Shaping a nanobody against a Streptomyces family I36 peptidase inhibitor

A protein surface that mixes aromatic rings, charged side chains and exposed backbone poses a chemical problem: a binder must cover the oily parts without stranding polar groups away from water. The target here, a peptidase inhibitor family I36 protein from Streptomyces, offered such a surface, and the binder was a 119-residue nanobody. Every structure and outcome below was computed, and none was measured at the bench.

Target sequence: MRRAVHIKAAATALAGAAAFCLLKPAPAVASTAYGCDWPKVCFYLTGDDWSRRAPTAGYEDITRHFQELGPRSKGADWVFNSRNDDRALIRYTFGGRTGEVCLGPNKSLSLGAHTTVTHIKIEDSRAC

Starting nanobody: QVQLQESGGGLVQAGGSLRLSCAASGSTSNINIMGWYRQAPGKLRELVAAINFLGLTSYADSVKGRFTISRDNAKNTVYLQMNSLKAEDTAVYYCNAIVPVGGKRVDYWGQGTQVTVSS

Here is the predicted structure of the unmutated complex.
């Protein structure tokens, strides 16, 4: 719809100006969801941080290997992927066991009590 | 709203087995974790076993190897198989479901079912 569209449609554009902006893709709306700026995968240490739309850490690099989370993201209660085209793999522990979950574009995740997120890997693929 | 109905508690001799069930109803599509807690008189409520929406399980050290949590997603029901029961397993057992709602985690609890292990 209006996603603007402003794109969308749009018009757009064009020299310099105009023509190029229909693409789309990623309207600012997605980039501002839950206080998370595109193209970050944002972490929220507590439910209060999530409710206040105040991420405590963000990651945006596509990497070949898992990155260990720092002190403002490790053990976060919520994760949101603001990217439109890229998935985030999240490694976690749950009762001492290690698990992994794929967080698709524009999806949020709470792993619940007893869970400690530990690592992230952002990949250039949208599908989980 | 999620409603939890527990069943399967009762009196059992030490060394015996019981199977607890907890059926979830209502708005169950976003249940993130289900689990069992227990509370004995004079003690704090403690986690016994939990299972997340991806099927990964967690157990208190005191029950590992004796208790097994499992989930039937089609029935929105979790089970706690309790084998080799000991007197110290005597407690009220509570089913719990955790649901993310808005920016918060909401806990839903059953009413509890008494498990009594006699020697």
């Amino acid at each position: 719809m209006r996603r603007a569209v402003h794109i969308k449609a749009a018009a757009t554009a064009l020299a310099g100006a105009a023509a190029f902006c229909l693409l789309k893709p990623a309207p600012a709306v997605a980039s501002t969801a839950y206080g998370c700026d595109w193209p970050k995968v944002c972490f929220y240490l507590t439910g209060d941080d999530w409710s206040r739309r105040a991420p405590t850490a963000g990651y945006e690099d596509i990497t070949r290997h898992f990155q260990e989370l720092g002190p403002r993201s490790k053990g976060a209660d919520w994760v949101f992927n603001s990217r439109n085209d890229d998935r985030a793999l999240i490694r976690y522990t749950f009762g001492g066991r290690t698990g992994e979950v794929c967080l698709g574009p524009n999806k949020s995740l709470s792993l619940g009590a007893h869970t400690t997120v530990t690592h992230i890997k952002i990949e250039d693929s949208r599908a989980c | 709203q999620v409603q939890l109905q527990e069943s399967g508690g009762g009196l059992v001799q030490a060394g015996g087995s019981l199977r607890l069930s907890c059926a979830a109803s209502g708005s169950t599509s976003n249940i993130n974790i289900m689990g069992w807690y227990r509370q004995a008189p004079g003690k704090l409520r403690e986690l016994v076993a939990a299972i997340n929406f991806l099927g990964l399980t967690s157990y208190a050290d005191s029950v590992k190897g004796r208790f097994t949590i499992s989930r039937d997603n089609a029935k929105n029901t979790v089970y706690l198989q309790m084998n080799s029961l000991k007197a110290e397993d005597t407690a009220v057992y509570y089913c719990n479901a955790i649901v993310p709602v808005g920016g918060k985690r909401v806990d839903y609890w059953g009413q509890g079912t008494q498990v009594t292990v006699s020697s």

Numbering runs sequentially along each chain, not by an antibody scheme, and CDR1 to CDR3 are the binder's recognition loops. Each step changed the working design, the best binder so far. The starting nanobody had no reliable placement on the target.

1. Relative to the working design, G103H was predicted to bind worse. It put a ring on a flexible CDR3 glycine, but neither version had a dependable position on the target, so contacts could not explain the loss.

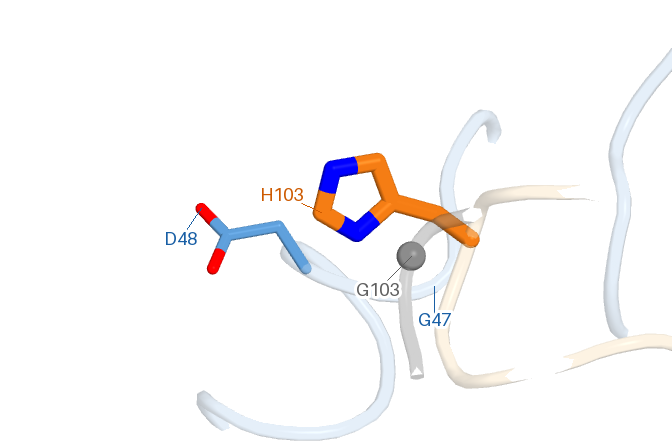
G103H near target G47 and D48, with the old binder laid onto the new pose, the old side chain gray, the new one orange and target residues blue. Only one of the repeated predictions is pictured each time, with dashes for its possible hydrogen bonds; the text counts only contacts that most of the models share.

2. T57L+P100F was expected to leave the binder holding the target less tightly. Adding hydrophobic bulk to CDR2 and CDR3 produced no settled complex to interpret, and the pair was dropped.

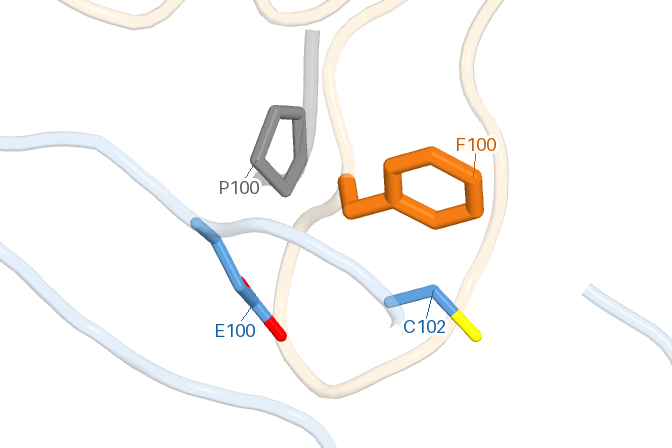
P100F near target E100 and C102, with the old binder laid onto the new pose.

3. For P100G+G103Q, the computed outcome was negative for binding. CDR3 lost a rigid proline and gained a polar amide, but its placement remained uncertain, as did the cause. The starting sequence stayed the working design.

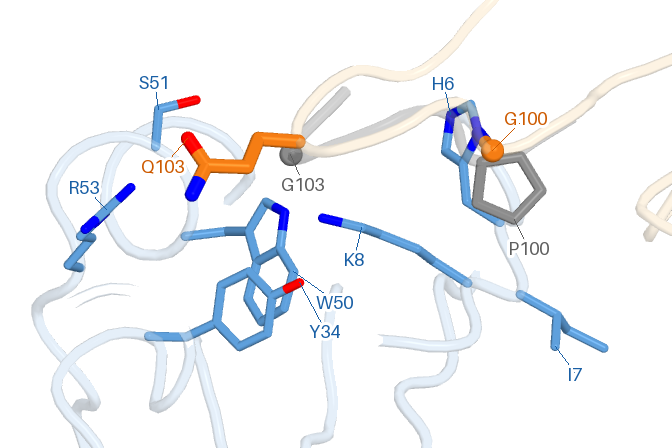
P100G+G103Q near target Y34, W50, S51 and R53, with the old binder laid onto the new pose.

4. The verdict on S58L was improved predicted binding. With serine at this CDR2 position there had been no credible complex; with leucine there was one, in which it lay against target F94, G95 and H114. A branched hydrocarbon plausibly covered those two rings better than a small hydroxyl could. S58L was carried forward.

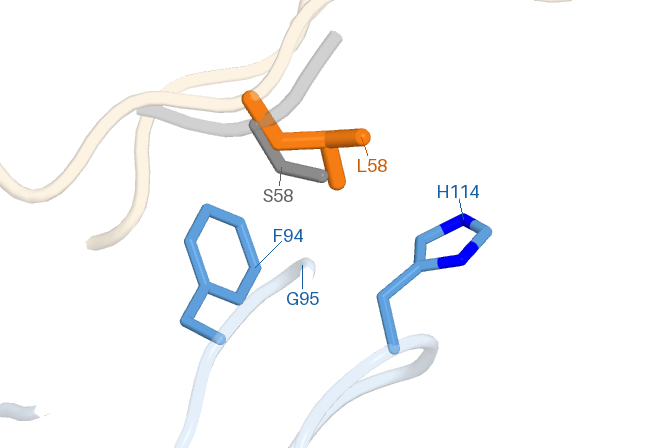
S58L with target F94, G95 and H114.

5. N32T+R105F sent modelled binding up. In CDR1, N32 had hydrogen-bonded to the target's S110 backbone, whereas T32 only grazed S110 through G112. In CDR3, R105 gave up a salt bridge to target D77 and a hydrogen bond to the L111 backbone, and F105 rested against D77 and G112. Binder F53 also gained contact with target L111. Better packing may have outweighed the lost polar bonds, though neither change could be credited separately. Both were kept.

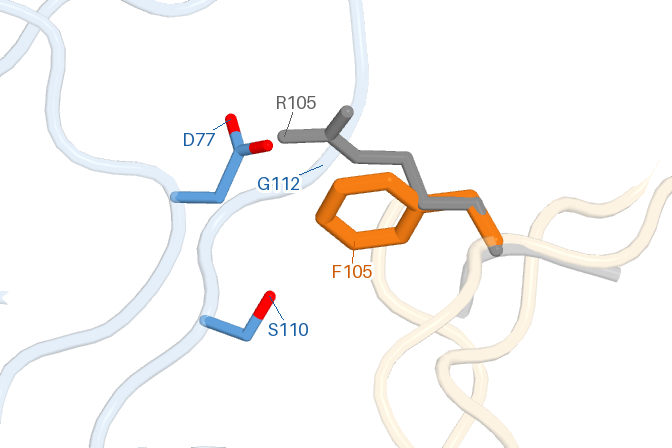
R105F with target D77, S110 and G112, with the old binder laid onto the new pose.

6. I31R+F53W+P100M greatly weakened predicted binding. Binder I31 had had no steady partner, but F53 had leaned on target L111 and P100 on target W78. The variant could not be placed reliably. The added charge, the larger ring or the loss of proline's stiffness could each have contributed.

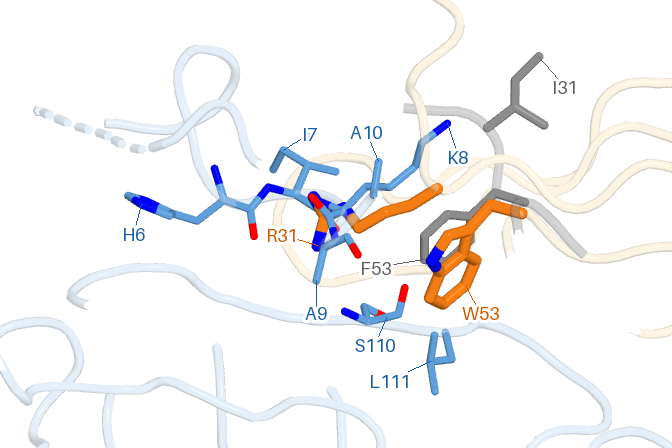
I31R+F53W near target H6 through A10, S110 and L111, with the variant laid onto the earlier design's pose.

7. Compared with the working design, N52H+T57N was predicted to bind far worse. In CDR2, N52 had hydrogen-bonded to target Y92 and touched F94, while T57 had only brushed F94 and R97. No trustworthy arrangement survived. Losing the Y92 bond was one possible cause, but this step did not separate the changes.

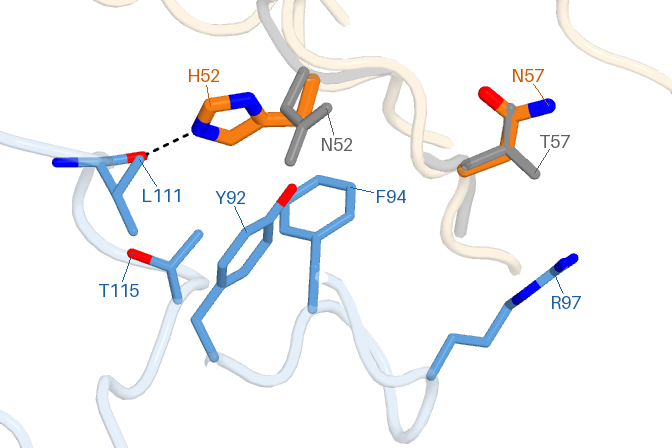
N52H+T57N with target Y92, F94, R97, L111 and T115.

8. F53Y was expected to leave the binder holding about as tightly. Both rings lay against target L111, suggesting that the added hydroxyl was simply tolerated. Elsewhere, binder Y37 gained a hydrogen bond to target H114, while the backbone of binder G102 lost one to target S51. The working design retained F53.

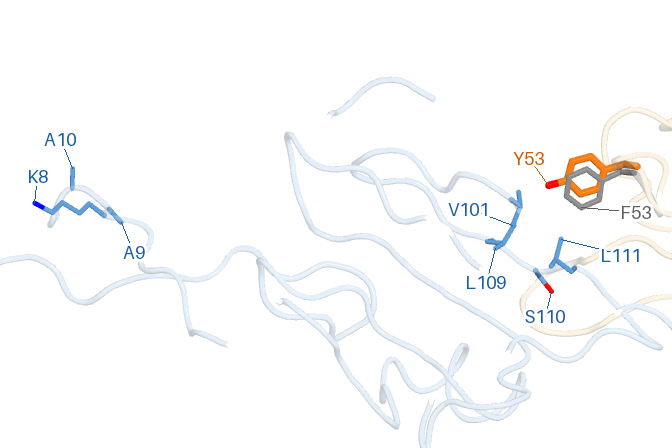
F53Y near target V101, L109, S110 and L111.

9. For N52H alone, the computed outcome was strongly negative for binding. Asparagine's contacts with target Y92 and F94 gave way to an unsettled complex, so this change was sufficient for a loss like that in step 7. With these neighbors in CDR2, the bulkier ring apparently could not stand in for the amide.

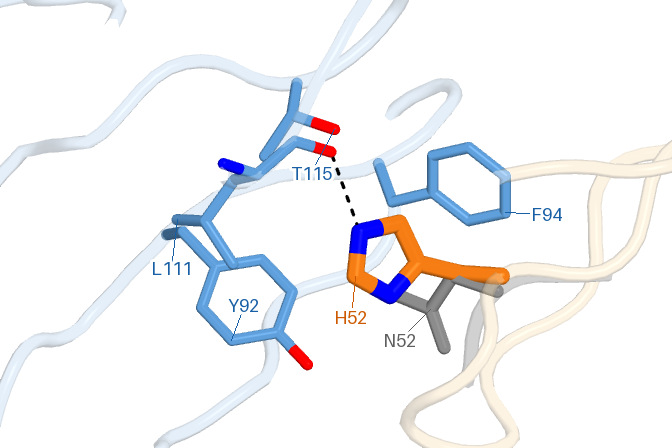
N52H with target Y92, F94, L111 and T115.

10. The verdict on N30R+N52A+L56I was sharply reduced predicted binding. Binder N30 had made no lasting contact, but alanine removed the amide that bonded to target Y92, and isoleucine reshaped a side chain lying across target Y92, F94 and R97. Both might have loosened the grip on these rings, although the new complex was too uncertain to tell.

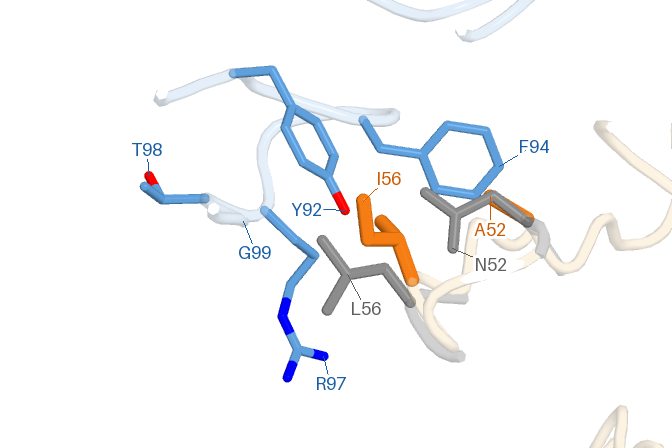
N52A+L56I with target Y92, F94 and R97 through G99, with the variant laid onto the earlier design's pose.

11. F53I brought modelled binding down. Phenylalanine had reached target L111, whereas isoleucine found no stable partner. Since tyrosine had been tolerated, the position seemed to need the reach or flat face of a ring more than hydrophobicity alone.

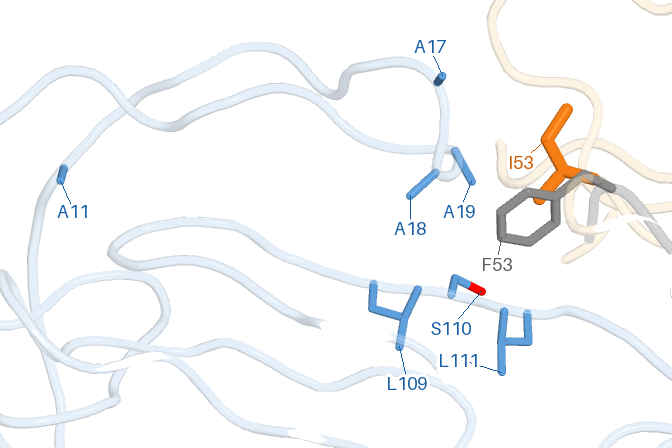
F53I near target L109, S110 and L111.

12. N30D+I33E+P100V weakened predicted binding. Binder position 30 still made no steady contact, and V100 met target W78 as proline had. In CDR1, I33 had covered target F94, G112 and A113; E33 touched F94 and H114 and hydrogen-bonded to the latter. Binder G102 lost its backbone bond to target S51. Partly burying a carboxylate may have cost more than the new bond repaid, though that change was not tested alone.

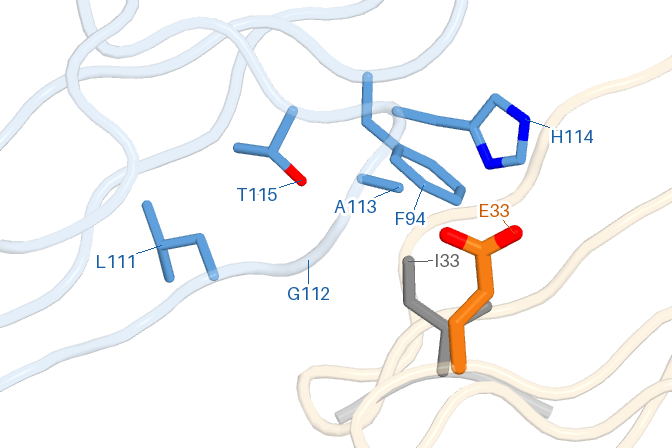
I33E with target F94, G112, A113 and H114.

13. Against the working design, T28D+L56W+F105M was predicted to bind far worse. Binder T28 had had no consistent partner, whereas L56 had fitted against target Y92, F94 and R97, and F105 against D77 and G112. The variant had no convincing placement, so crowding by tryptophan and loss of the phenyl ring remained only candidate explanations.

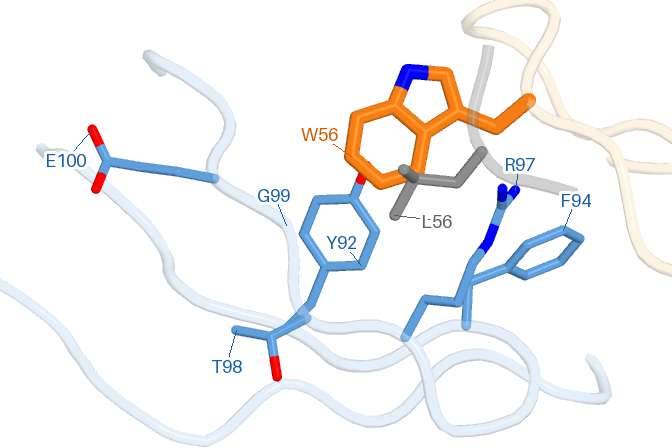
L56W with target Y92, F94 and R97 through E100.

14. G103N+F105E was expected to loosen the binder's hold. Binder G103 had skimmed target G47, W50, S51 and W78; N103 pressed against G47 and S51 and hydrogen-bonded to D48. E105 bonded to the target's G112 backbone but lost phenylalanine's contact with D77, perhaps through charge repulsion. Binder Y37 and A50 gained contacts, while I33, F53 and L54 lost theirs with target A113, L111 and Y92, respectively. The new bonds apparently did not repay the lost packing, and the design from step 5 stood.

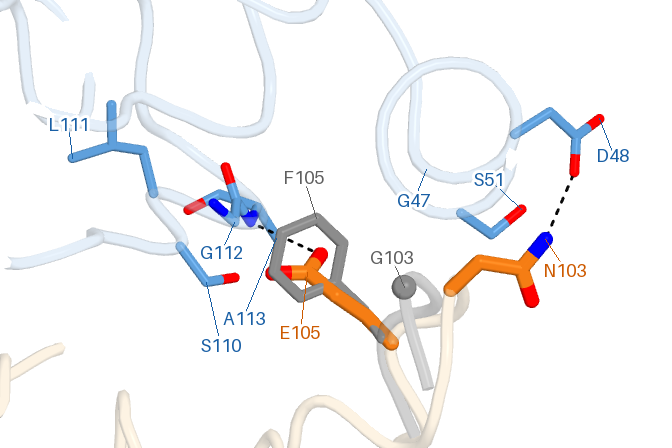
G103N+F105E with target G47, D48, S51 and S110 through A113.

15. I51S+N52H+F53Y sent modelled binding sharply up. Binder position 52 kept its contact with target F94, added T115, and traded its hydrogen bond to Y92 for one to the L111 backbone. Y53 exchanged packing against target L111 for a bond to the S110 backbone. S51, like isoleucine, hardly met target F94. Binder T32 gained a hydrogen bond to target S110, A50 reached F94 and L56 reached T98, while I33 left G112. Because N52H alone had been very damaging and F53Y neutral, the gain evidently depended on context. Serine may have let CDR2 settle differently, but I51S was never isolated. All three changes were carried forward.

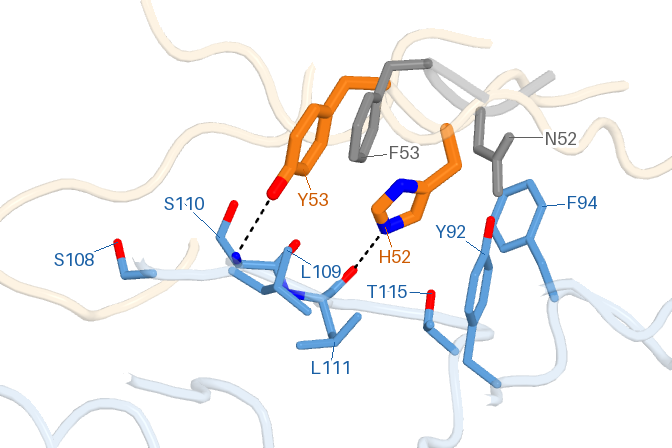
N52H+F53Y with target Y92, F94, S110, L111 and T115.

16. I33R+H52G greatly weakened predicted binding. Binder I33 had rested on target F94 and A113, and H52 had linked F94, T115 and the L111 backbone. The variant lacked a dependable position, plausibly because a long cation replaced a hydrophobic contact while glycine removed the bonding ring. Neither change was kept.

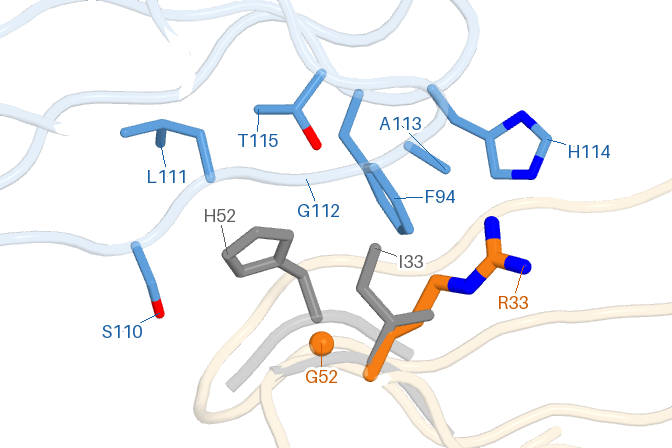
I33R+H52G with target F94 and S110 through T115, with the variant laid onto the earlier design's pose.

The best design overall came from step 15 and carried N32T+I51S+N52H+F53Y+S58L+R105F. It was predicted to bind far better than the start, with a confidently modelled interface.

Final nanobody: QVQLQESGGGLVQAGGSLRLSCAASGSTSNITIMGWYRQAPGKLRELVAASHYLGLTLYADSVKGRFTISRDNAKNTVYLQMNSLKAEDTAVYYCNAIVPVGGKFVDYWGQGTQVTVSS

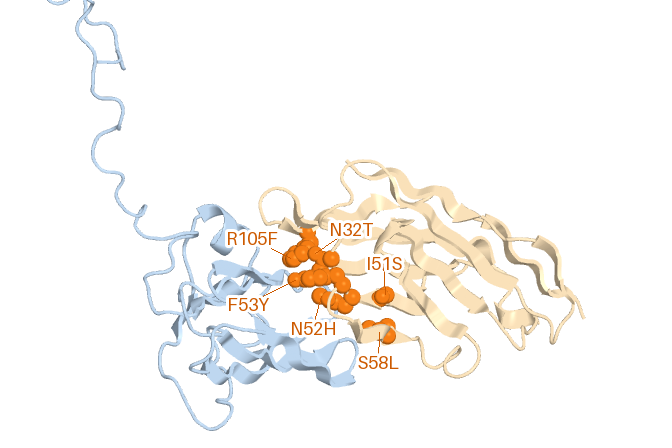
The whole final complex, with the target pale blue, the binder pale orange and side chains that differ from the start as orange spheres.

The predictions favored a hydrophobic cover over target Y92 and F94, supplied by binder I33, A50, L54, L56 and L58; of these, only leucine at 58 was shown to help by a single change. Beside that cover they favored hydrogen-bonding rings, H52 and Y53 in company with S51, directed at the backbone of target L111 and S110. Binder T32 and T57 added hydrogen bonds to target S110 and R97. CDR3 formed a second patch, where P100 and the aromatic F105 lay against target W78, the G102 and G103 backbones bonded to target S51 and W78, and K104 made a salt bridge with target D48.

The predictions disfavored isoleucine in place of the ring at binder position 53, and histidine at 52 without its companion changes. They also went against variants with a charge at 33, a tiny residue at 52, or replacements for L56, P100 or F105, although these came only in combinations. Neither an extra hydrogen bond nor a salt bridge guaranteed better predicted binding; polar contacts seemed to pay when the surrounding packing was largely preserved.